A cysteine, one of three spaced closely along a single loop, was the landmark of this site on a 2Fe-2S ferredoxin-type domain-containing protein from an unclassified Micavibrio. Beside that loop lay a helix rich in acidic side chains, followed by a proline. The binder was a helical miniprotein of 71 residues.

Target sequence: MPKKTPKPTLSITFIHNDQREETIEALEEMSIMQAAKYAKITEIDGTCGGCMACATCHIYIPEEWKNRVENEDNEKTPEECDILETAPNANKNSRLGCQIRLTQALDGLRVIIPPNDI

Starting binder sequence: SSRKERIARLFYHVAKNFAKRTGIFERLKSGKVSIEDAIREFERYLEKNVKPEDRKDVLRIFDRNVRRAFQ

Modelled complex:
């Protein structure tokens, strides 16, 4: 890595519907959506670019990670909840990946890809 | 949860495809299209791409989401 771009990296593992795990490296301050797009994880689209008009970056955060994610200034807002109502298969662990900013405290984060297919 | 879930899935896919084809969200962010005009564009898109009985329900979701995000 060039010395002039020293944003720390962290590892994120995406868990696909067939239970395959895909670990990628992401930069701090990327959203989960941005990291997924950079890594070409096509199930996570983010068509609205994070403006909260669509749910195409819908993911599940495993229960054991929820407090750690929220402690990094990533609390779910009422507006996010309203968008999540349109996400297929939304549940108590649902988040919009564009609304979770990655920090070093989240190194090793596991993200579950919801079944978005019809 | 049958019809509501079906409409949510339909909205999810139709709005995604609409946005990819038209850049509607970028145009809303930049002010190049008004909220009202964006909703009218989506309504026209639904006329070509969604069965008549589902159009109103899908449109209602888009209307709500866009007004909240861009007003």
């Amino acid at each position: 890595m060039p010395k002039k771009t020293p944003k720390p990296t962290l590892s994120i593992t995406f868990i696909h519907n067939d239970q395959r795990e895909e670990t990628i490296e992401a930069l701090e301050e990327m959203s989960i959506m941005q990291a997924a797009k950079y890594a070409k994880i096509t199930e996570i689209d983010g068509t609205c670019g994070g403006c909260m008009a669509c749910a195409t970056c819908h993911i599940y955060i495993p229960e054991e990670w929820k407090n750690r994610v929220e402690n990094e200034d990533n609390e779910k807002t009422p507006e996010e909840c309203d968008i999540l109502e349109t996400a297929p298969n939304a549940n108590k662990n649902s988040r919009l990946g564009c609304q979770i900013r990655l920090t070093q405290a989240l190194d090793g984060l596991r993200v579950i890809i919801p079944p978005n297919d019809i | 949860s049958s019809r509501k879930e079906r409409i949510a899935r339909l909205f999810y896919h139709v709005a995604k495809n609409f946005a990819k084809r038209t850049g509607i969200f970028e145009r809303l962010k930049s002010g190049k299209v008004s909220i009202e005009d964006a909703i009218r564009e989506f309504e026209r898109y639904l006329e070509k791409n969604v069965k008549p009985e589902d159009r109103k329900d899908v449109l209602r979701i888009f209307d709500r989401n866009v007004r909240r995000a861009f007003q």

Every statement about binding here came from a prediction, and the structures too were computed rather than measured.

In the starting model, the binder's first helix lay against the target's Asp45, Ala55, Thr56, Thr86, Pro88 and Ile118. Its second helix touched the cysteine-rich loop, and its fourth spanned that loop and the acidic helix. Each variant was made from the incumbent, the best design so far, and compared with it.

## The hydroxyl of Tyr12

Tyrosine 12 to phenylalanine was called by the prediction as making no real difference. The new ring, on the binder's first helix, rested against the target's Ala55, Thr56 and Pro88 just as the old one had, suggesting that the hydroxyl added little. In the fourth helix, Ile61 left the target's Thr86 and Arg64 lost a hydrogen bond to the backbone of its Asp82, at no evident cost. The starting design remained the incumbent.

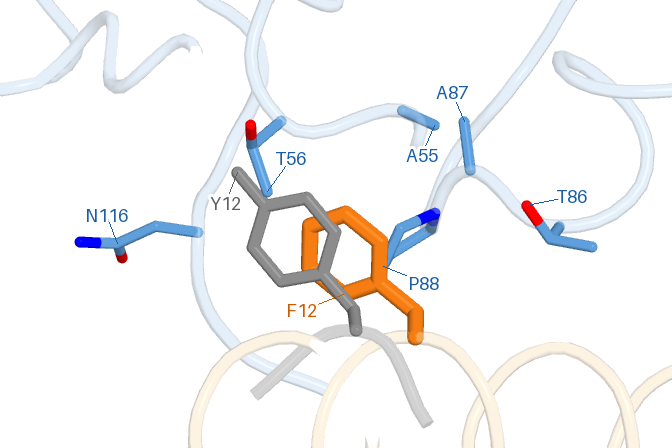
Tyrosine 12 to phenylalanine near Ala55, Thr56 and Pro88, with the old side chain in gray, the new one in orange and target residues in blue. The close-ups each come from a single predicted structure, whose polar contacts are dashed; a bond that most other predictions lack is treated as absent in the text.

## Methionine in the second helix

Once the substitution of phenylalanine 25 to methionine was in the sequence, predicted affinity was lower. Both side chains reached the target's Cys48 and Ala53, so the contacts alone did not explain the drop. A flat, rigid ring may have covered this loop better than a flexible chain could. Phe25 was retained.

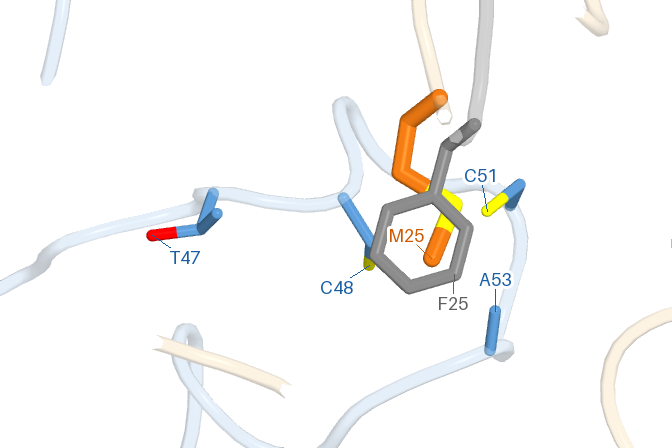
Phenylalanine 25 to methionine, beside the target's Cys48, Cys51 and Ala53.

## An amide at position 8

With alanine 8 to glutamine, modelled engagement of the target improved. In the first helix, alanine had touched only the target's Thr86, whereas glutamine also lay against Glu85 and hydrogen-bonded to it. The binder's Arg9 gained hydrogen bonds to the backbone of both residues and Tyr12 reached Thr86, while the fourth helix gave up some contacts. The gain may have reflected this wider resettling as much as the amide itself. The variant became the incumbent.

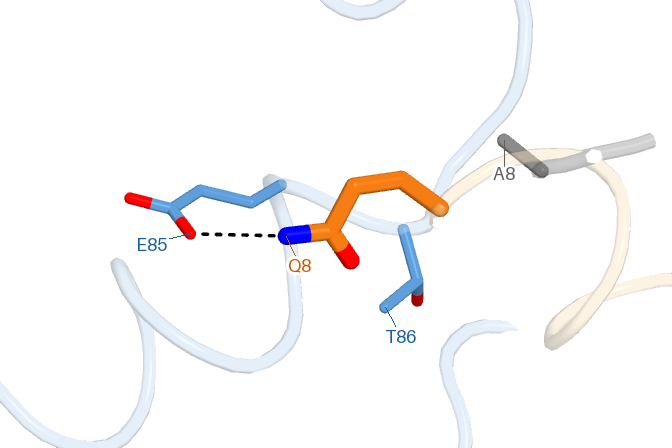
Alanine 8 to glutamine, with the target's Glu85 and Thr86.

## A charge at position 65

The predicted consequence of asparagine 65 to aspartate was greatly weakened binding. From the fourth helix, asparagine had contacted the target's Ala53 and Ile83 and hydrogen-bonded to the Ala53 backbone. Aspartate kept only Ile83. Although nearly identical in shape, it has no side-chain hydrogen to donate, and its charge was probably unwelcome between nonpolar residues and close to an acidic helix. It was discarded.

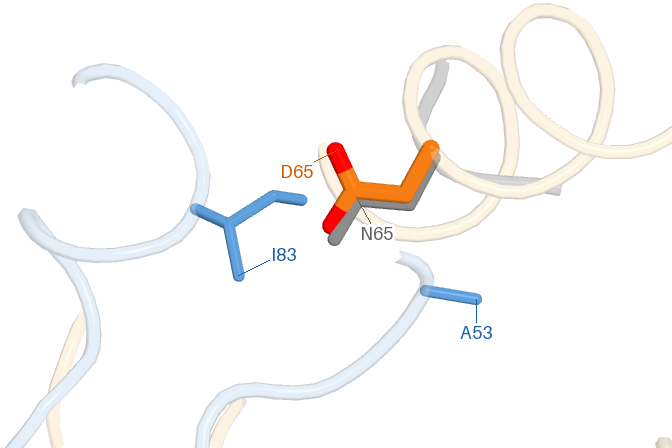
Asparagine 65 to aspartate, next to the target's Ala53 and Ile83.

## A longer side chain at position 15

For alanine 15 to glutamate, the computed call was better. Alanine had made no lasting contact from the first helix, but glutamate extended to the target's Cys54. Elsewhere, the binder's Phe25 picked up the target's Thr47 and Arg68 picked up Glu79, though Asn65 lost its hydrogen bond to Ala53. No salt bridge appeared at position 15, so a closer fit to the loop was a plausible explanation. Glu15 joined Gln8 in the new incumbent.

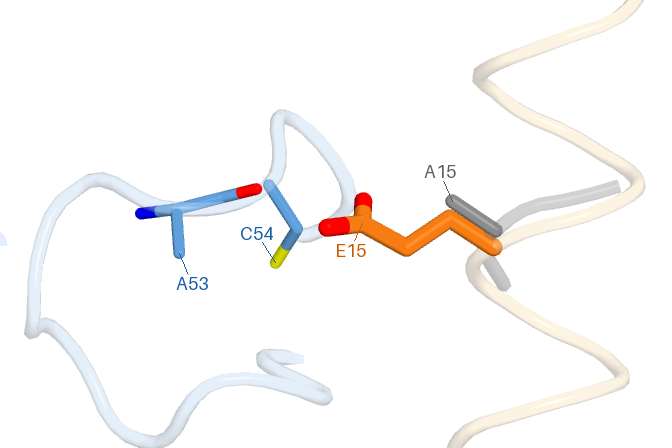
Alanine 15 to glutamate, facing the target's Ala53 and Cys54.

## The ring of Tyr12

After tyrosine 12 to methionine, expected affinity was far lower. Tyrosine had bridged the target's Ala55, Thr56, Thr86 and Pro88; with methionine, the model could not place the binder with confidence. Since phenylalanine had been tolerated, the aromatic ring appeared to be what this patch required. Tyr12 stayed.

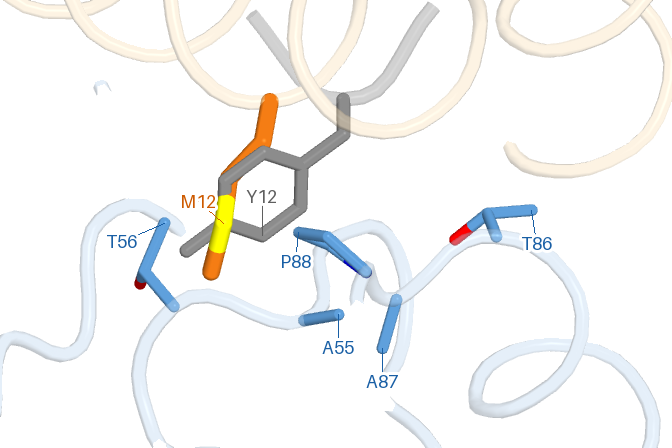
Tyrosine 12 to methionine, shown with the target's Ala55, Thr56, Thr86 and Pro88.

## Branching at position 25

Phenylalanine 25 to isoleucine sharply reduced predicted engagement. The ring had covered the target's Thr47, Cys48 and Ala53, and the variant yielded no reliable bound arrangement to set against it. Together with the methionine result, this suggested that hydrophobicity alone was insufficient, and that a short, branched chain was an especially poor replacement for the ring. The incumbent stood.

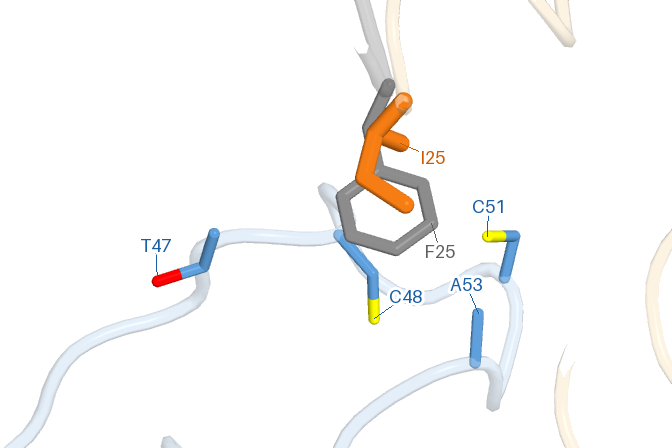
Phenylalanine 25 to isoleucine, shown with the target's Thr47, Cys48 and Ala53.

## Methionine at position 65

The consequence of asparagine 65 to methionine was weaker modelled binding. Methionine kept the target's Ala53 and Ile83 and added Asp82, while the binder's Arg64 formed a salt bridge with that same aspartate. These additions did not account for the decline. The position may have suited a compact, neutral, polar group better than a long nonpolar one, and Asn65 was kept.

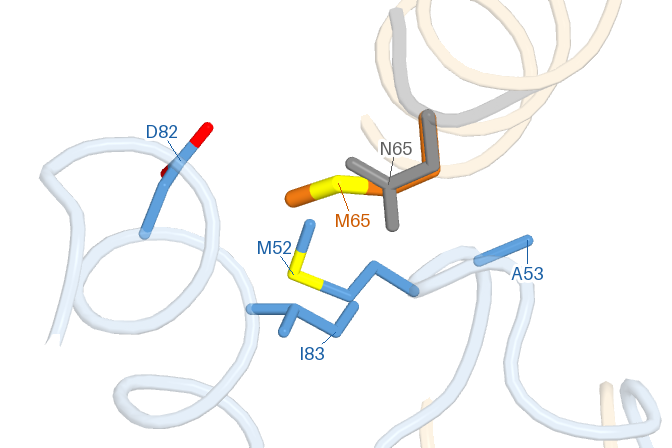
Asparagine 65 to methionine, among the target's Ala53, Asp82 and Ile83.

## Positions 8 and 37

Glutamine 8 to asparagine and aspartate 37 to glutamate, made together, drew a prediction of better binding. The shorter amide still lay against the target's Glu85 and Thr86, but its hydrogen bond now went to the Glu85 backbone. Position 37, in the binder's third helix, had no stable contact with the target in either form. Neither substitution was tested alone, so neither could be given the credit. Both passed into the new incumbent.

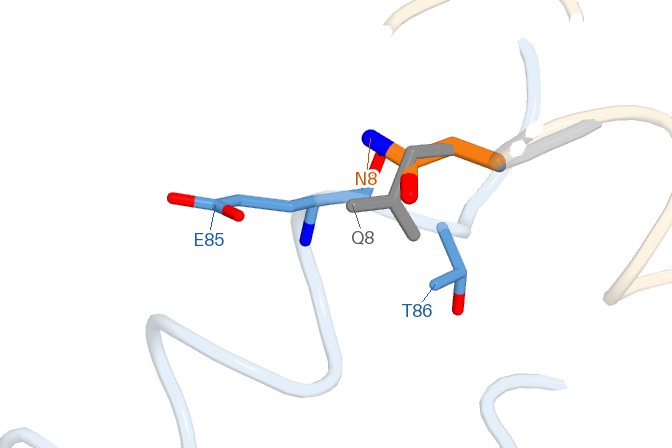
Glutamine 8 to asparagine, with the target's Glu85 and Thr86.

## Bulk at position 19

Once alanine 19 had been changed to isoleucine, computed affinity fell. Alanine had only grazed the target's Thr47 from the first helix, and isoleucine made full contact with it. However, the binder's Phe25 lost Thr47, and Lys29 lost a hydrogen bond to the backbone of the target's Cys48. The extra bulk may have crowded the second helix away from the loop. Ala19 remained.

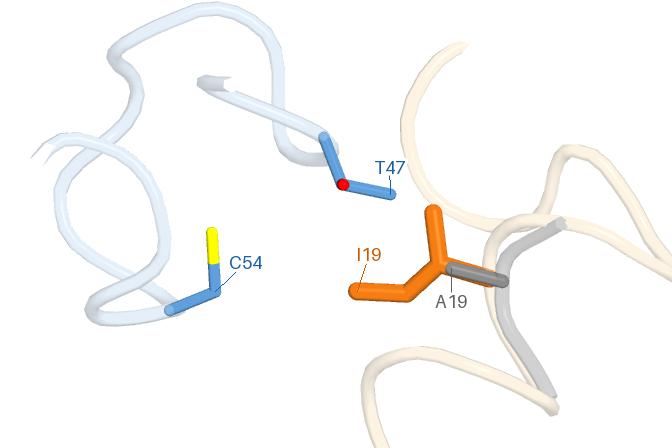
Alanine 19 to isoleucine, near the target's Thr47 and Cys54.

## Positions 13 and 15

The joint effect of histidine 13 to leucine and glutamate 15 to phenylalanine was a large reduction in predicted engagement. Histidine had brushed the target's Pro88, whereas leucine met Ile118; phenylalanine touched Cys54 as glutamate had. The binder's Phe25 shifted from the target's Thr47 to Cys51, and Asn65 regained its hydrogen bond to Ala53. The contacts offered no clear cause, and the loss could not be assigned to either first-helix substitution. Both were dropped.

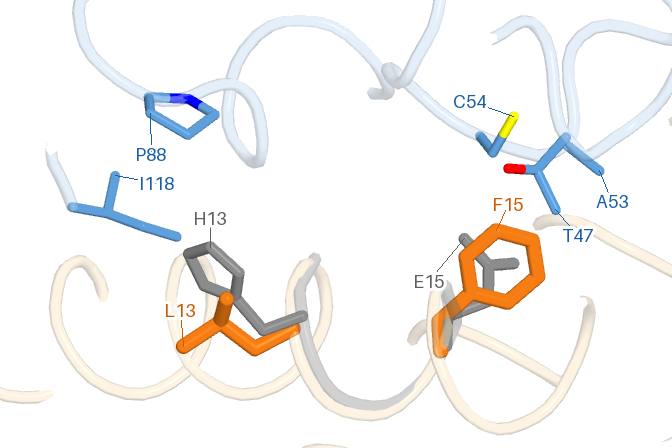
Histidine 13 to leucine and glutamate 15 to phenylalanine, with the target's Cys54, Pro88 and Ile118.

## Glycine at position 8

Asparagine 8 to glycine roughly preserved predicted binding. The hydrogen bond to the target's Glu85 disappeared, and contact with Glu85 and Thr86 became marginal. The binder's Ile61 took over from Tyr12 on Thr86, and Lys20 lost its salt bridge to the target's Asp45. The amide thus seemed dispensable in this background, despite the earlier gains. With no advantage to glycine, the incumbent kept Asn8.

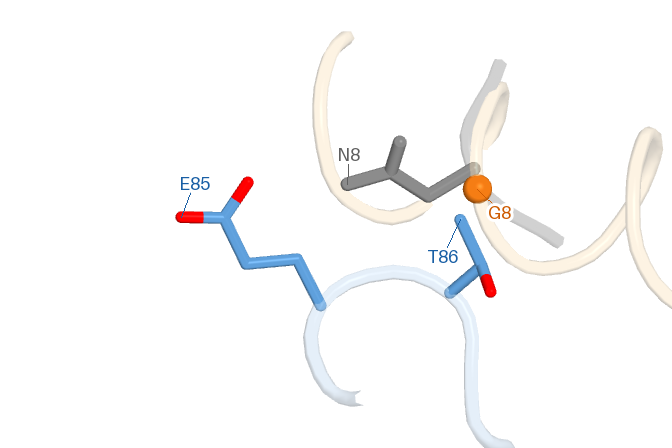
Asparagine 8 to glycine, opposite the target's Glu85 and Thr86.

## Positions 15 and 20

For glutamate 15 to arginine combined with lysine 20 to leucine, the model's call was far worse. In the incumbent, Glu15 touched the target's Cys54 and Lys20 paired with Asp45; the variant had no dependable docked structure. It reversed one charge on the first helix and removed another, and either change, or both, could have been responsible. Neither was carried forward.

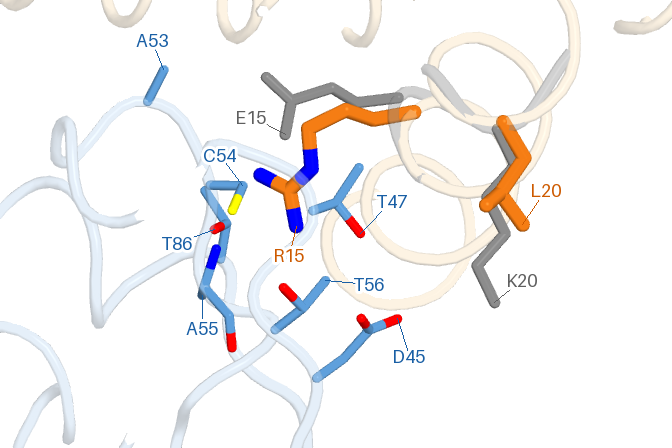
Glutamate 15 to arginine and lysine 20 to leucine, shown with the target's Asp45, Thr47 and Cys54.

## The methyl group of Ala69

With alanine 69 to glycine in the sequence, predicted affinity was lower. Alanine, near the end of the fourth helix, had rested on the target's Cys51, which glycine scarcely reached. The missing methyl group probably mattered as a small piece of nonpolar surface, and glycine may also have loosened the helix. Ala69 was retained.

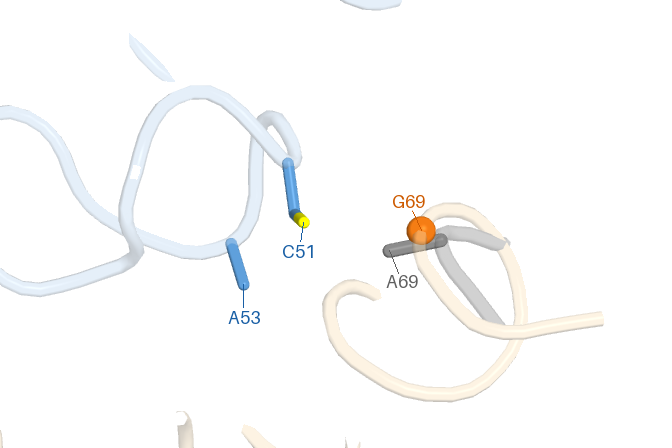
Alanine 69 to glycine, beside the target's Cys51 and Ala53.

## The charge at position 4

Lysine 4 to glutamate left modelled engagement far below that of the incumbent. Lysine, near the start of the first helix, had formed a salt bridge with the target's Glu85, whereas glutamate made no persistent contact. Exchanging an attraction for a likely repulsion beside the acidic helix was the simplest explanation. Lys4 stayed.

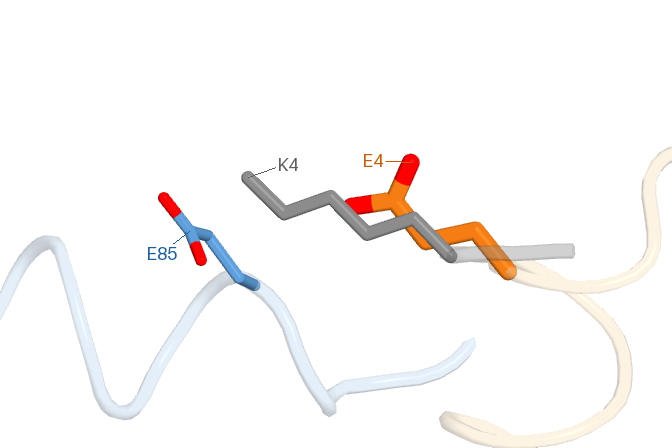
Lysine 4 to glutamate, with the target's Glu85.

## Positions 11 and 70

The expected consequence of phenylalanine 11 to leucine together with phenylalanine 70 to isoleucine was much weaker binding. Phe11 had lain against the target's Thr86 and Phe70 against Cys51, and the smaller replacements hardly reached them. The first helix also rearranged its contacts: Tyr12 left the target's Ala55 and Thr86 and hydrogen-bonded to Asp45, while Glu5 bonded to the Asn89 backbone. Lost aromatic surface was a likely cause, though the share of each ring was unknown. The pair was rejected.

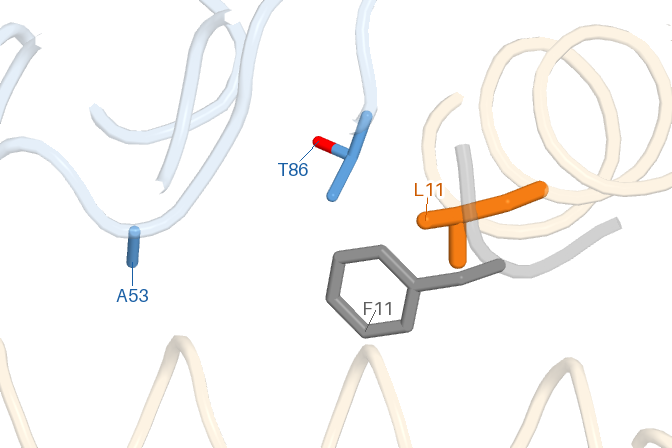
Phenylalanine 11 to leucine, near the target's Ala53 and Thr86.

## The charge at position 68

Arginine 68 to leucine received a computed call of far worse. Arginine had formed a salt bridge from the fourth helix to the target's Asp82, which leucine only skimmed. The first helix changed too, with Tyr12 and His13 gaining the target's Ile118 while Asn8, Phe11 and Tyr12 lost Glu85, Thr86 and Ala55, respectively. The ion pair may therefore have helped to position the whole binder. Arg68 was kept.

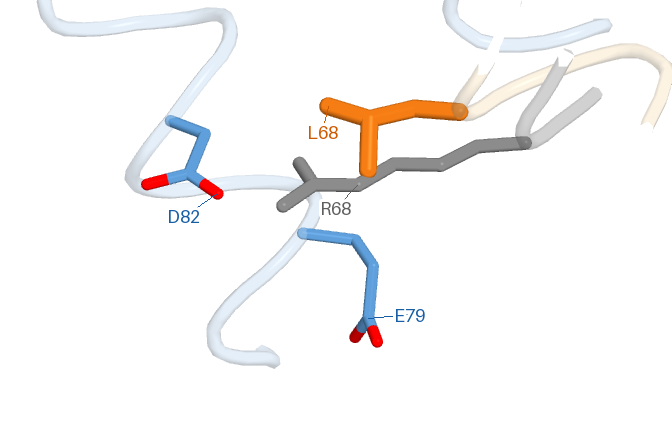
Arginine 68 to leucine, facing the target's Glu79 and Asp82.

## Leucine at position 65

Once asparagine 65 had become leucine, predicted affinity was far lower. Leucine still met the target's Ala53 and Ile83, but the binder's Tyr12 lost Thr86, Arg64 lost Asp82 and Ala69 lost Cys51, while Arg68 gained some packing on Asp82. As aspartate and methionine had also fallen short, the position appeared to need both the size and the neutral polarity of asparagine. The incumbent was unchanged.

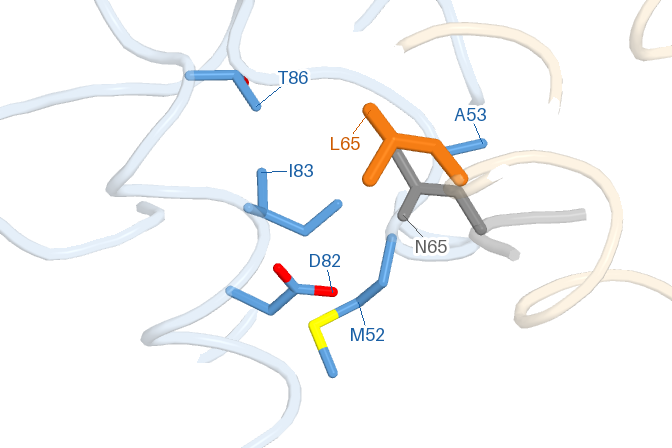
Asparagine 65 to leucine, among the target's Ala53, Asp82 and Ile83.

## The resulting design

The best design was the variant that introduced Asn8 and Glu37 while inheriting Glu15. With these three differences from the start, it was predicted to bind far better, and its interface was modelled with confidence.

Final binder sequence: SSRKERINRLFYHVEKNFAKRTGIFERLKSGKVSIEEAIREFERYLEKNVKPEDRKDVLRIFDRNVRRAFQ

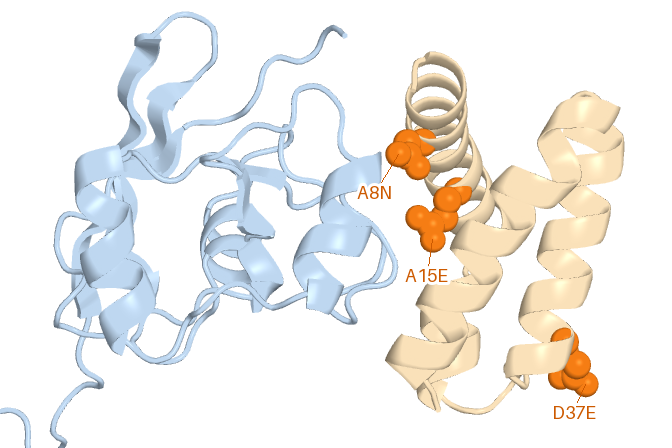
The final complex, with the target in pale blue, the binder in pale orange and the side chains that differ from the start as orange spheres.

The predictions favored aromatic rings at binder position 12, over the target's Ala55, Thr56, Thr86 and Pro88, and at position 25, over Thr47, Cys48 and Ala53. Tyrosine or phenylalanine served at 12, and phenylalanine was the best tried at 25. Phe11 and Phe70 seemed worth keeping, although they were tested only as a pair.

Opposite the acidic helix, the predictions favored positive charge, with Lys4 facing the target's Glu85 and Arg68 facing Asp82. The binder's Lys16 and Lys20 paired with the target's Asp45, but their individual importance was not established. Along the cysteine-rich loop, the preferred binder residues were glutamate at 15, asparagine at 65 and alanine at both 19 and 69. Position 8 was more forgiving: amides featured in two gains, yet glycine did about as well as asparagine.

The changes to avoid, by these predictions, were nonaromatic replacements at 12 or 25, acids at 4 or 65, nonpolar side chains at 65 or 68, added bulk at 19 and glycine at 69.